Designing a Nanobody Against a Roadblock/LAMTOR2 Domain Protein

The site posed a mixed chemical problem: a binder had to satisfy exposed backbone groups along a β-strand, cover nonpolar patches on the neighboring helices, and accommodate the many carboxylates around them. The target was a Roadblock/LAMTOR2 domain-containing protein from Natrialbaceae, possibly a single domain of it, and the binder was a 119-residue nanobody. All structures and effects on binding were computed, and none was tested experimentally.

Target sequence: MTDPDSTYGEVVAYARDDLGDDLRAVDYFDSTEYASLYIRDDVAGLYTESEFERMSVERMSNLLNVSFFEGIYDVGDFQYSVRRFDEALLIFIPVSDSSGLVISTEVDLSTSIVRFAEECFDLAQAATE

Starting binder sequence: QVQLQESGGGLVQAGGSLRLSCAASGTTVSGKSMGWYRQAPGKQREWVAGIWVIDSTSYADFVKGRFTISRDNAKNTVFLQMNSLKPEDTAVYYCNRVIWRLGGQEQPWGKGTQVTVSS

The two are predicted to dock like this:
């Protein structure tokens, strides 16, 4: 069993330091489990077991699409994506063929979401090397 | 084999305090997201409090200001300090990692510790 808590702790620490209260949650998932690494106080307790099950299906689908998108575009390896919703941004970072991180933030950030996502990606890569 | 053993529950008058303990074996609590949950008869288990990988904490609205989660890494133990207890806090309390198993597997829960608050 992978221990994502200790592996990705530095990603969580960076995200908290950089975004403060704009950071909503940091989650890890793989084919067997879904782990919450950080949840902001007002977000905590909002998720049910059925919601996590649906989220895990969606997130595993995103992993399967990584190689498909890499095959379409001749621009190198997939690193991360950002999805914007009315009340949150979701950053998806694959960390292996079967696992990933999802970072949820507020929509109106005072810092660059691209710079933030790049640093989170770099830290996640360093954690697995 | 990972085991989490809850203790410290009991019968207490409304307004009183209890401190619950969650002793871990086969894993460490240091640097892990840990949570307290509770289940009253006929109700679903509900999350109460969490301590995250960076030692920040979060609480369900119904316990904010009254309960405090903490951990002692040297004792490999997570605690829940419960103050200003109400009859509505009566439940079996459980600790666990904040994870969800996929594919229909259930998280392994301990036996829990009963908290009963009398009016």
């Amino acid at each position: 069993m992978t221990d994502p808590d200790s592996t990705y702790g530095e990603v969580v620490a960076y995200a908290r330091d950089d975004l403060g209260d704009d950071l909503r949650a940091v989650d890890y998932f793989d084919s067997t489990e879904y782990a919450s690494l950080y949840i902001r106080d007002d977000v905590a307790g909002l998720y049910t077991e059925s919601e996590f099950e649906r989220m895990s299906v969606e997130r595993m689908s995103n992993l399967l699409n990584v190689s498909f998108f890499e095959g379409i575009y001749d621009v190198g390896d997939f690193q991360y994506s950002v999805r914007r919703f009315d009340e949150a941004l979701l950053i998806f970072i694959p960390v292996s063929d079967s696992s990933g991180l999802v970072i949820s933030t507020e929509v109106d950030l005072s810092t660059s979401i691209v710079r933030f996502a790049e640093e989170c990606f770099d830290l996640a890569q360093a954690a697995t090397e | 084999q990972v085991q989490l053993q809850e203790s410290g529950g009991g019968l207490v008058q409304a307004g009183g305090s209890l401190r619950l303990s969650c002793a871990a074996s086969g894993t460490t609590v240091s640097g892990k997201s840990m949570g307290w949950y509770r289940q009253a008869p006929g109700k679903q288990r509900e999350w109460v409090a969490g301590i995250w990988v960076i030692d920040s904490t979060s609480y369900a609205d119904f316990v904010k200001g009254r309960f405090t989660i903490s951990r002692d890494n040297a004792k490999n133990t997570v605690f829940l300090q419960m103050n200003s207890l109400k009859p509505e806090d009566t439940a079996v309390y459980y600790c666990n990692r904040v994870i969800w198993r996929l594919g229909g597997q259930e998280q392994p829960w301990g036996k829990g510790t009963q908290v009963t608050v009398s009016s």

Residues are numbered sequentially along each chain, not by an antibody scheme. In the starting model, the binder's CDR2 and CDR3 loops formed backbone hydrogen bonds along the target from Thr32 to Asp41, while CDR1 reached target Asp3 and Asp5. Each mutant was built from and compared with the reference, the best design up to that point.

1. Y59F removed the hydroxyl from binder Tyr59, a CDR2 residue whose backbone hydrogen-bonded to target Asp41. Predicted binding under this edit was essentially preserved, and the reference stayed. Phe59 made the same bond, which suggested that the hydroxyl had contributed little.

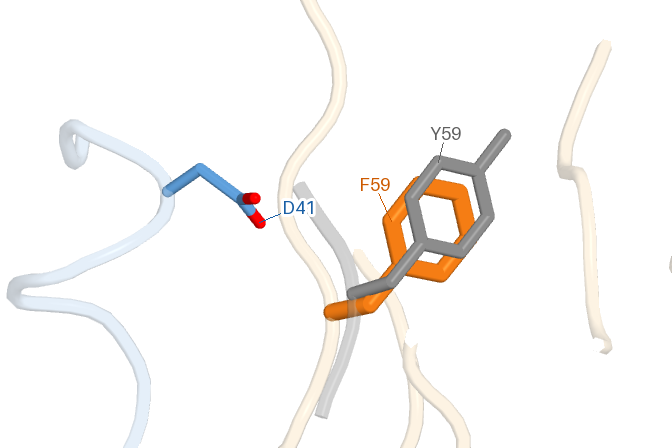
Y59F beside target Asp41, with the old side chain in gray, the new one in orange and target residues in blue. Only one of the repeated predictions is pictured each time, with dashes for its possible hydrogen bonds; the text follows the consensus of the predictions, so the two can differ.

2. S33G/L102T changed two loops. Binder Ser33, in CDR1, hydrogen-bonded to target Asp5 and to the backbone of target Ser36 and Leu37. Binder Leu102, in CDR3, paired its backbone with target Thr32 and lay against target Thr32, Glu33 and Ser56. The variant was predicted to engage the target far less strongly than the reference did, and was dropped. It could not be placed reliably on the target. Losing the serine hydroxyl or shortening the leucine could each have been responsible.

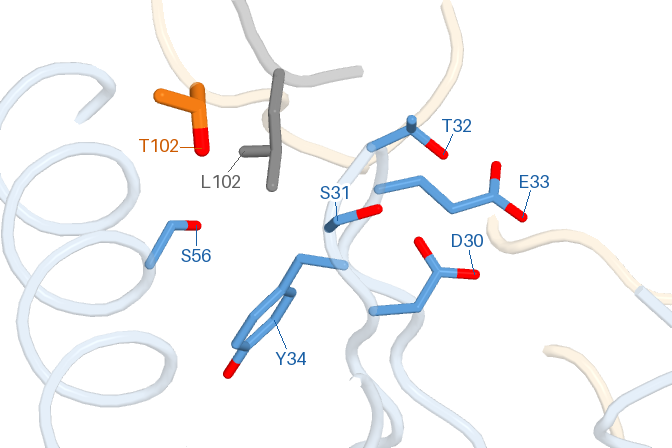
L102T with target Asp30, Ser31, Thr32, Glu33, Tyr34 and Ser56.

3. G31D/K32Y altered adjacent CDR1 residues. Binder Gly31 only grazed target Asp5 and Ser6, whereas binder Lys32 formed a salt bridge with target Asp3 and rested against Asp5. Together, these edits severely impaired modeled binding and were discarded. No dependable complex emerged. Removing a positive charge and adding a negative one beside the target's aspartates was a plausible cause, though the two effects were not separated.

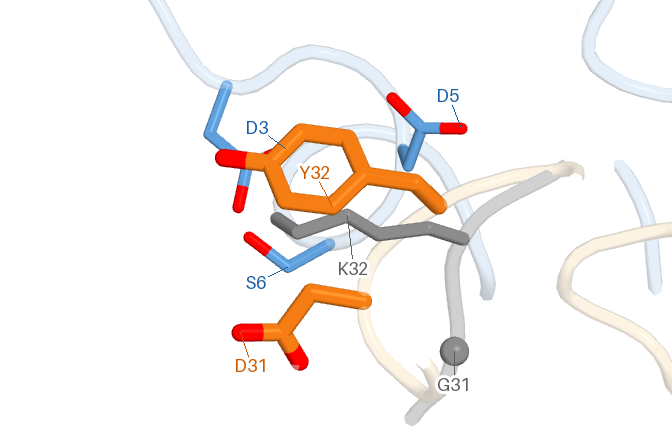
G31D/K32Y laid onto the reference pose, near target Asp3, Asp5 and Ser6.

4. S58Y put an aromatic ring in place of binder Ser58, a CDR2 residue that hydrogen-bonded to the backbone of target Ile39 and touched target Asp41. The predicted outcome was a large loss of affinity, so the reference stayed. The mutant's position on the target was uncertain. A hydroxyl so close to the target backbone probably left little room for a ring.

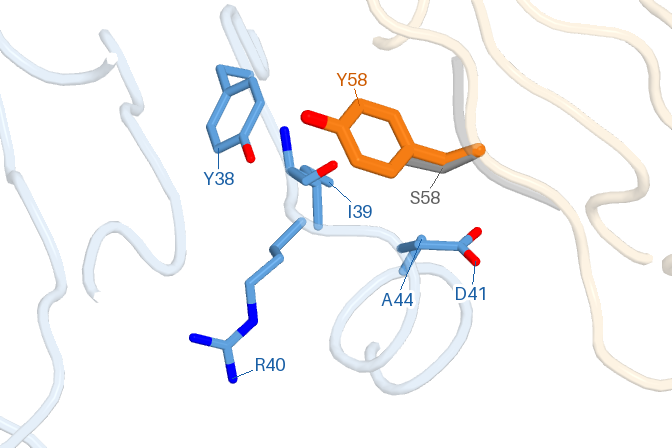
S58Y laid onto the reference pose, near target Tyr38, Ile39, Arg40, Asp41 and Ala44.

5. V53G/R101K combined edits in CDR2 and CDR3. Binder Val53 nestled against target Asp5, Val12 and Leu37 and paired its backbone with Leu37, while binder Arg101 merely brushed target Thr32 and Glu33. Predicted binding under these edits was greatly impaired, and neither was kept. Modeling gave no trustworthy arrangement. Glycine was the likelier cause, since it removed a nonpolar contact and could loosen the paired backbone, whereas lysine conserved a peripheral charge. Neither edit was tried alone, however.

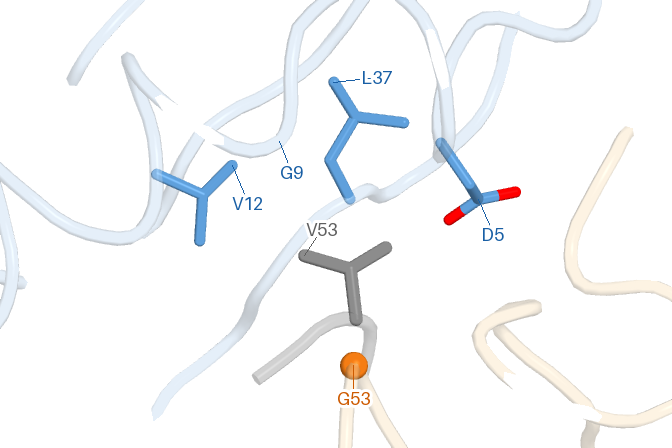
V53G with target Asp5, Gly9, Val12 and Leu37.

6. I54L/S58T made two chemically conservative edits in CDR2. Binder Ile54 sat against target Val12, Ala13, Arg16 and Tyr38, and binder Ser58 bonded to the backbone of target Ile39. The variant was expected to engage the target much less strongly than the reference did, and was set aside. Its binding mode was unresolved. Leucine moved a branch point and threonine added a methyl group, and either might have spoiled a close fit.

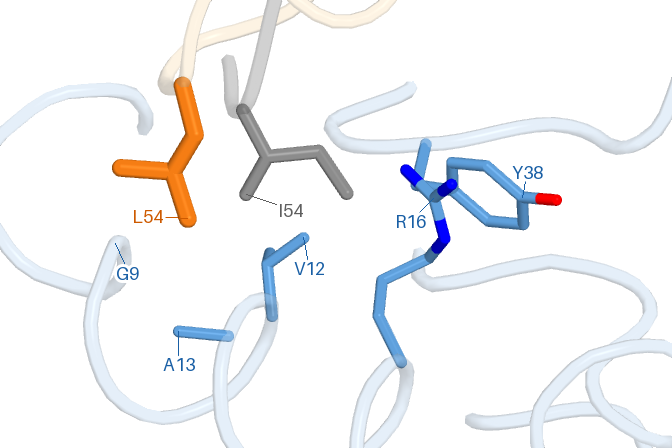
I54L with target Gly9, Val12, Ala13, Arg16 and Tyr38.

7. W100P replaced binder Trp100 in CDR3, whose backbone paired with target Tyr34 and whose ring lay against target Glu49 and Phe52. This edit sharply weakened predicted binding and was not retained. No convincing complex was found. Proline lacks both an amide hydrogen and an aromatic ring, so it probably disrupted the strand pairing and the helix contact together.

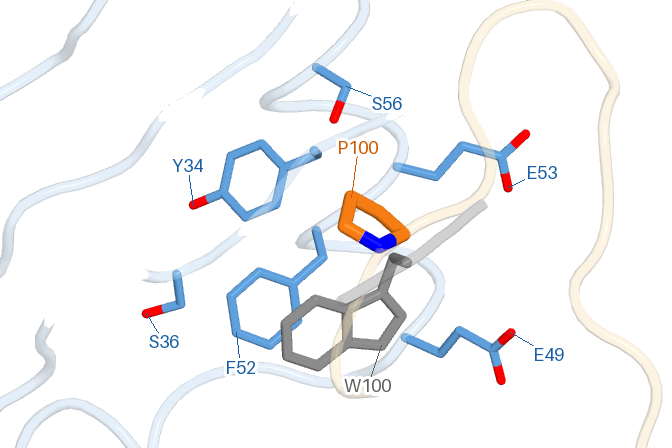
W100P with target Tyr34, Ser36, Glu49, Phe52, Glu53 and Ser56.

8. V98N made binder Val98 polar. This CDR3 residue met target Ser36 through both its side chain and a backbone hydrogen bond. The predicted outcome was a gain of affinity, and the mutant became the reference. Asn98 kept only the backbone bond. Elsewhere, binder Trp52 reached target Ser36, binder Arg97 added a salt bridge to target Asp3, and binder Ile99 touched target Glu33, while binder Ser33 lost its bond to target Leu37. Asparagine's own contacts did not explain the gain, which may have come from its neighbors settling differently.

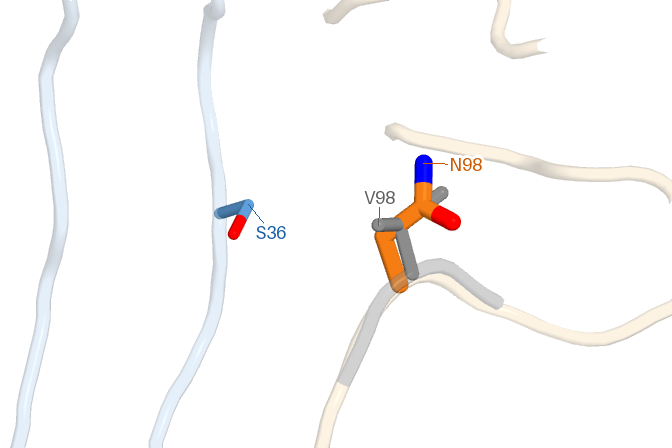
V98N beside target Ser36.

9. R97Q neutralized binder Arg97, the CDR3 residue that now formed salt bridges with target Asp3 and Asp5. Modeled binding under this edit was severely impaired, and the reference stayed. Gln97 made no lasting contact with the target. In CDR2, binder Val53 also lost its backbone pairing and packing with target Leu37, and binder Ile54 left target Tyr38. The charge therefore seemed to help seat the wider interface.

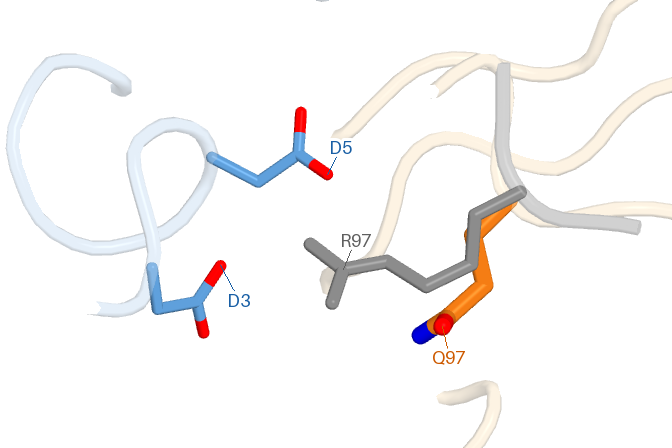
R97Q with target Asp3 and Asp5.

10. R101Y exchanged a charge for a ring at binder Arg101, which only skimmed target Thr32. The variant was predicted to engage the target about as strongly as the reference did, and was not adopted. Tyr101 rested against target Glu33, but this peripheral contact apparently offered no net benefit.

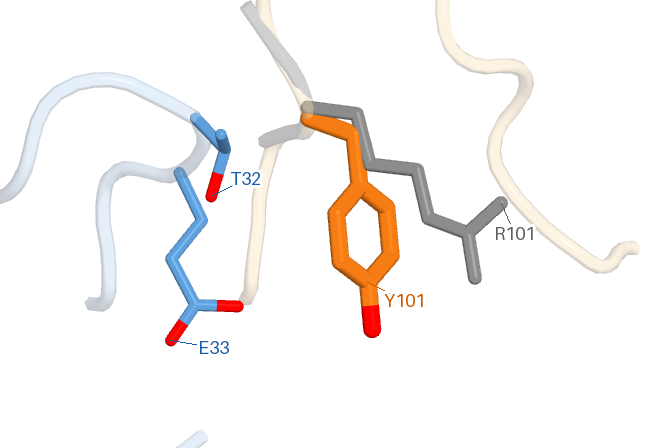
R101Y with target Thr32 and Glu33.

11. S56D/Y59H returned to CDR2, where binder Ser56 lightly touched target Tyr38 and the backbone of binder Tyr59 bonded to target Asp41. These edits improved predicted binding, and both entered the reference. Asp56 formed a salt bridge with target Arg16 and lay against target Tyr38, His59 kept the backbone bond, and binder Arg101 gained a salt bridge with target Glu33. Pairing a carboxylate with a basic residue on this largely acidic surface was an attractive explanation, but the contribution of His59 was not separated from it.

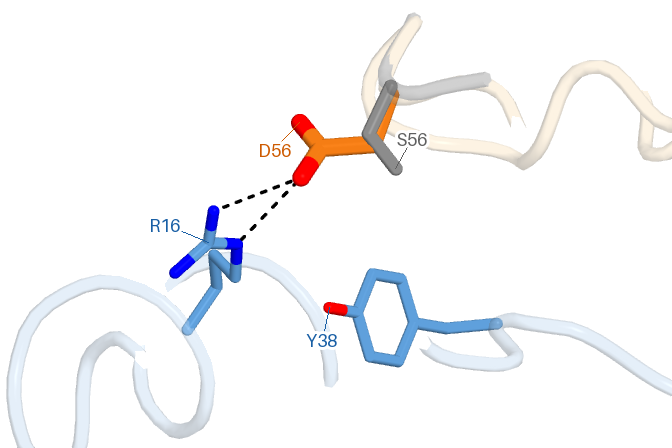
S56D with target Arg16 and Tyr38.

12. G31R/I99S added a charge at binder Gly31, which grazed target Asp5, and shortened binder Ile99, which touched target Glu33 and Ala35. The predicted outcome was little change in affinity, so neither edit was carried forward. Arg31 only brushed target Asp5 and Gly9, and Ser99 retained Ala35 alone. Binder Arg97 gained a salt bridge to target Glu33 as binder Arg101 lost one, and binder Leu102 reached target Tyr34. These small gains and losses may have canceled.

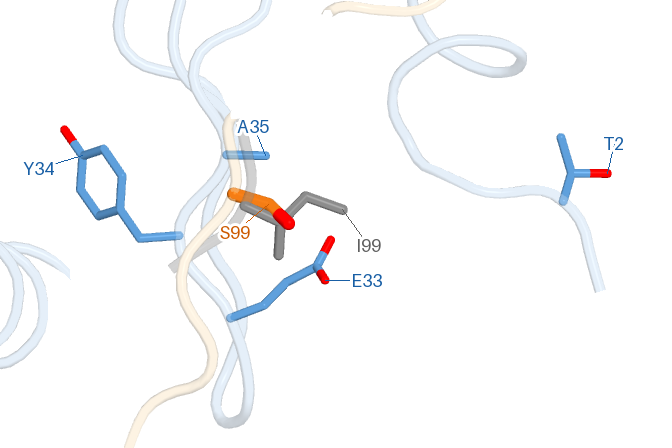
I99S with target Thr2, Glu33, Tyr34 and Ala35.

13. I99H placed an imidazole at binder Ile99, which lay against target Glu33 and Ala35. Predicted binding under this edit was improved, and the mutant became the reference. His99 touched target Pro4 and Ala35 and hydrogen-bonded to target Asp5 and Glu33. A compact polar ring apparently suited this spot because it could both pack and reach the flanking carboxylates. That seemed to outweigh losing the salt bridge from binder Arg101 to target Glu33 and a contact between binder Leu102 and target Glu53.

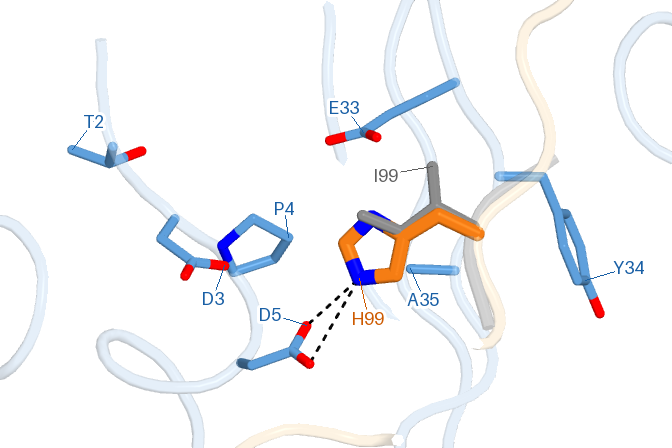
I99H with target Thr2, Asp3, Pro4, Asp5, Glu33, Tyr34 and Ala35.

14. S58I put a branched hydrocarbon at binder Ser58, which by now hydrogen-bonded to the backbone of target Ile39 and Asp41. The variant was predicted to engage the target far less strongly than the reference did, and was dropped. The binder shifted, leaving Ile58 without a persistent contact. Binder Ser33 and Trp52 lost their bonds to the backbone of target Ser36 and Ile39, respectively, and binder Val53 left target Val12. Together with the tyrosine and threonine mutants, this suggested that position 58 needed a hydroxyl with very little bulk around it.

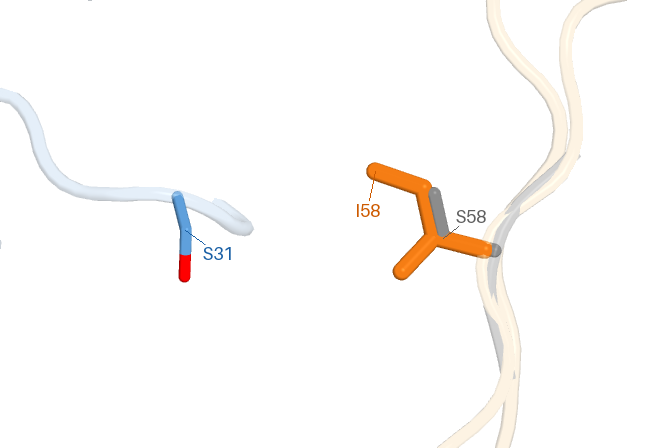
S58I with target Ser31, the reference binder laid onto the mutant's pose.

15. W100Y substituted a smaller aromatic for binder Trp100, which paired its backbone with target Tyr34 and lay against target Tyr34 and Phe52. This edit had no appreciable effect on predicted binding, and the reference stayed. Tyr100 kept the backbone bond, touched target Glu49, Phe52 and Glu53, and hydrogen-bonded to Glu53, while binder His99 added packing against target Glu33. Unlike proline, tyrosine preserved both an amide hydrogen and an aromatic ring, which evidently sufficed.

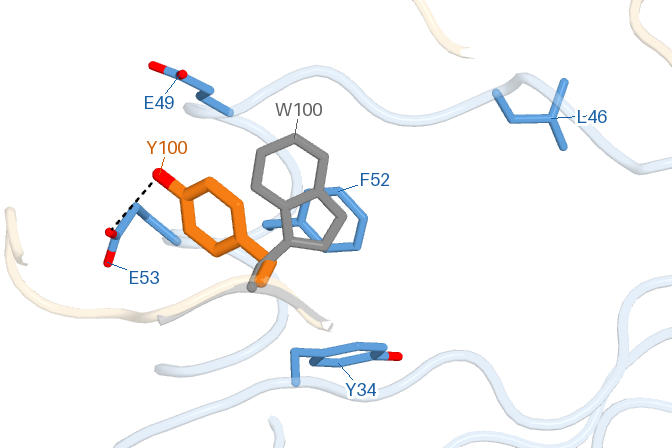
W100Y with target Tyr34, Leu46, Glu49, Phe52 and Glu53.

16. H99Y/L102F enlarged two CDR3 side chains. Binder His99 touched target Pro4 and Ala35 and bonded to target Asp5 and Glu33, while binder Leu102 paired with target Thr32 and lay against target Thr32, Glu33 and Ser56. The predicted outcome was a large loss of affinity, and both edits were discarded. Tyr99 touched target Glu33 and Ala35 but made neither of histidine's hydrogen bonds. Phe102 kept leucine's contacts and added target Ser31. The missing bonds probably contributed, but isoleucine and serine had also lacked them, so crowding by either ring may have mattered too.

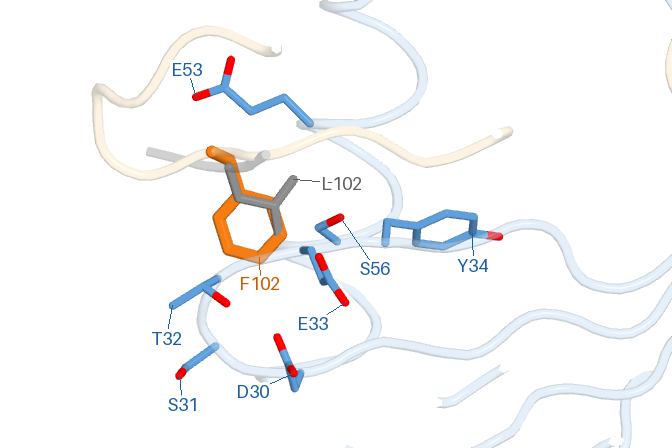
L102F with target Asp30, Ser31, Thr32, Glu33, Tyr34, Glu53 and Ser56.

The best design overall was mutant 13, which carried S56D/Y59H/V98N/I99H. Its predicted binding was far better than that of the start, and its interface was modeled with confidence.

Final binder sequence: QVQLQESGGGLVQAGGSLRLSCAASGTTVSGKSMGWYRQAPGKQREWVAGIWVIDDTSHADFVKGRFTISRDNAKNTVFLQMNSLKPEDTAVYYCNRNHWRLGGQEQPWGKGTQVTVSS

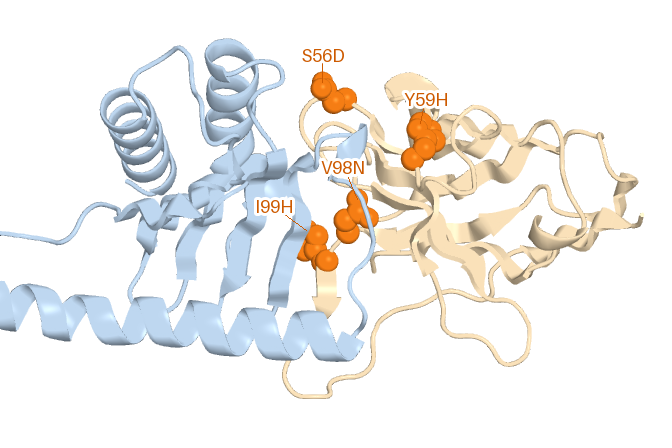
The final complex, with the target in pale blue, the binder in pale orange and the side chains that differ from the start as orange spheres.

The predictions favored a binder that followed the target's strand, with backbone bonds from binder positions 53, 98, 100 and 102 to target Leu37, Ser36, Tyr34 and Thr32. Around that pairing, they favored a positive Arg97 facing target Asp3 and Asp5, a small Ser58 against the target backbone, Asn98, a hydrogen-bonding His99 between target Asp5 and Glu33, and tryptophan or tyrosine at 100 against target Phe52. Asp56 opposite target Arg16 was favored in combination with His59. Paired edits gave less direct support for keeping binder Lys32, Ser33, the aliphatic Val53 and Ile54, and Leu102. Binder Trp52, which lay along target Ser36 to Ile39, was never varied, while positions 59 and 101 tolerated some change.

The predictions argued against bulk at 58, proline at 100, loss of the charge at 97, a more acidic CDR1, and enlarging 99 and 102 together.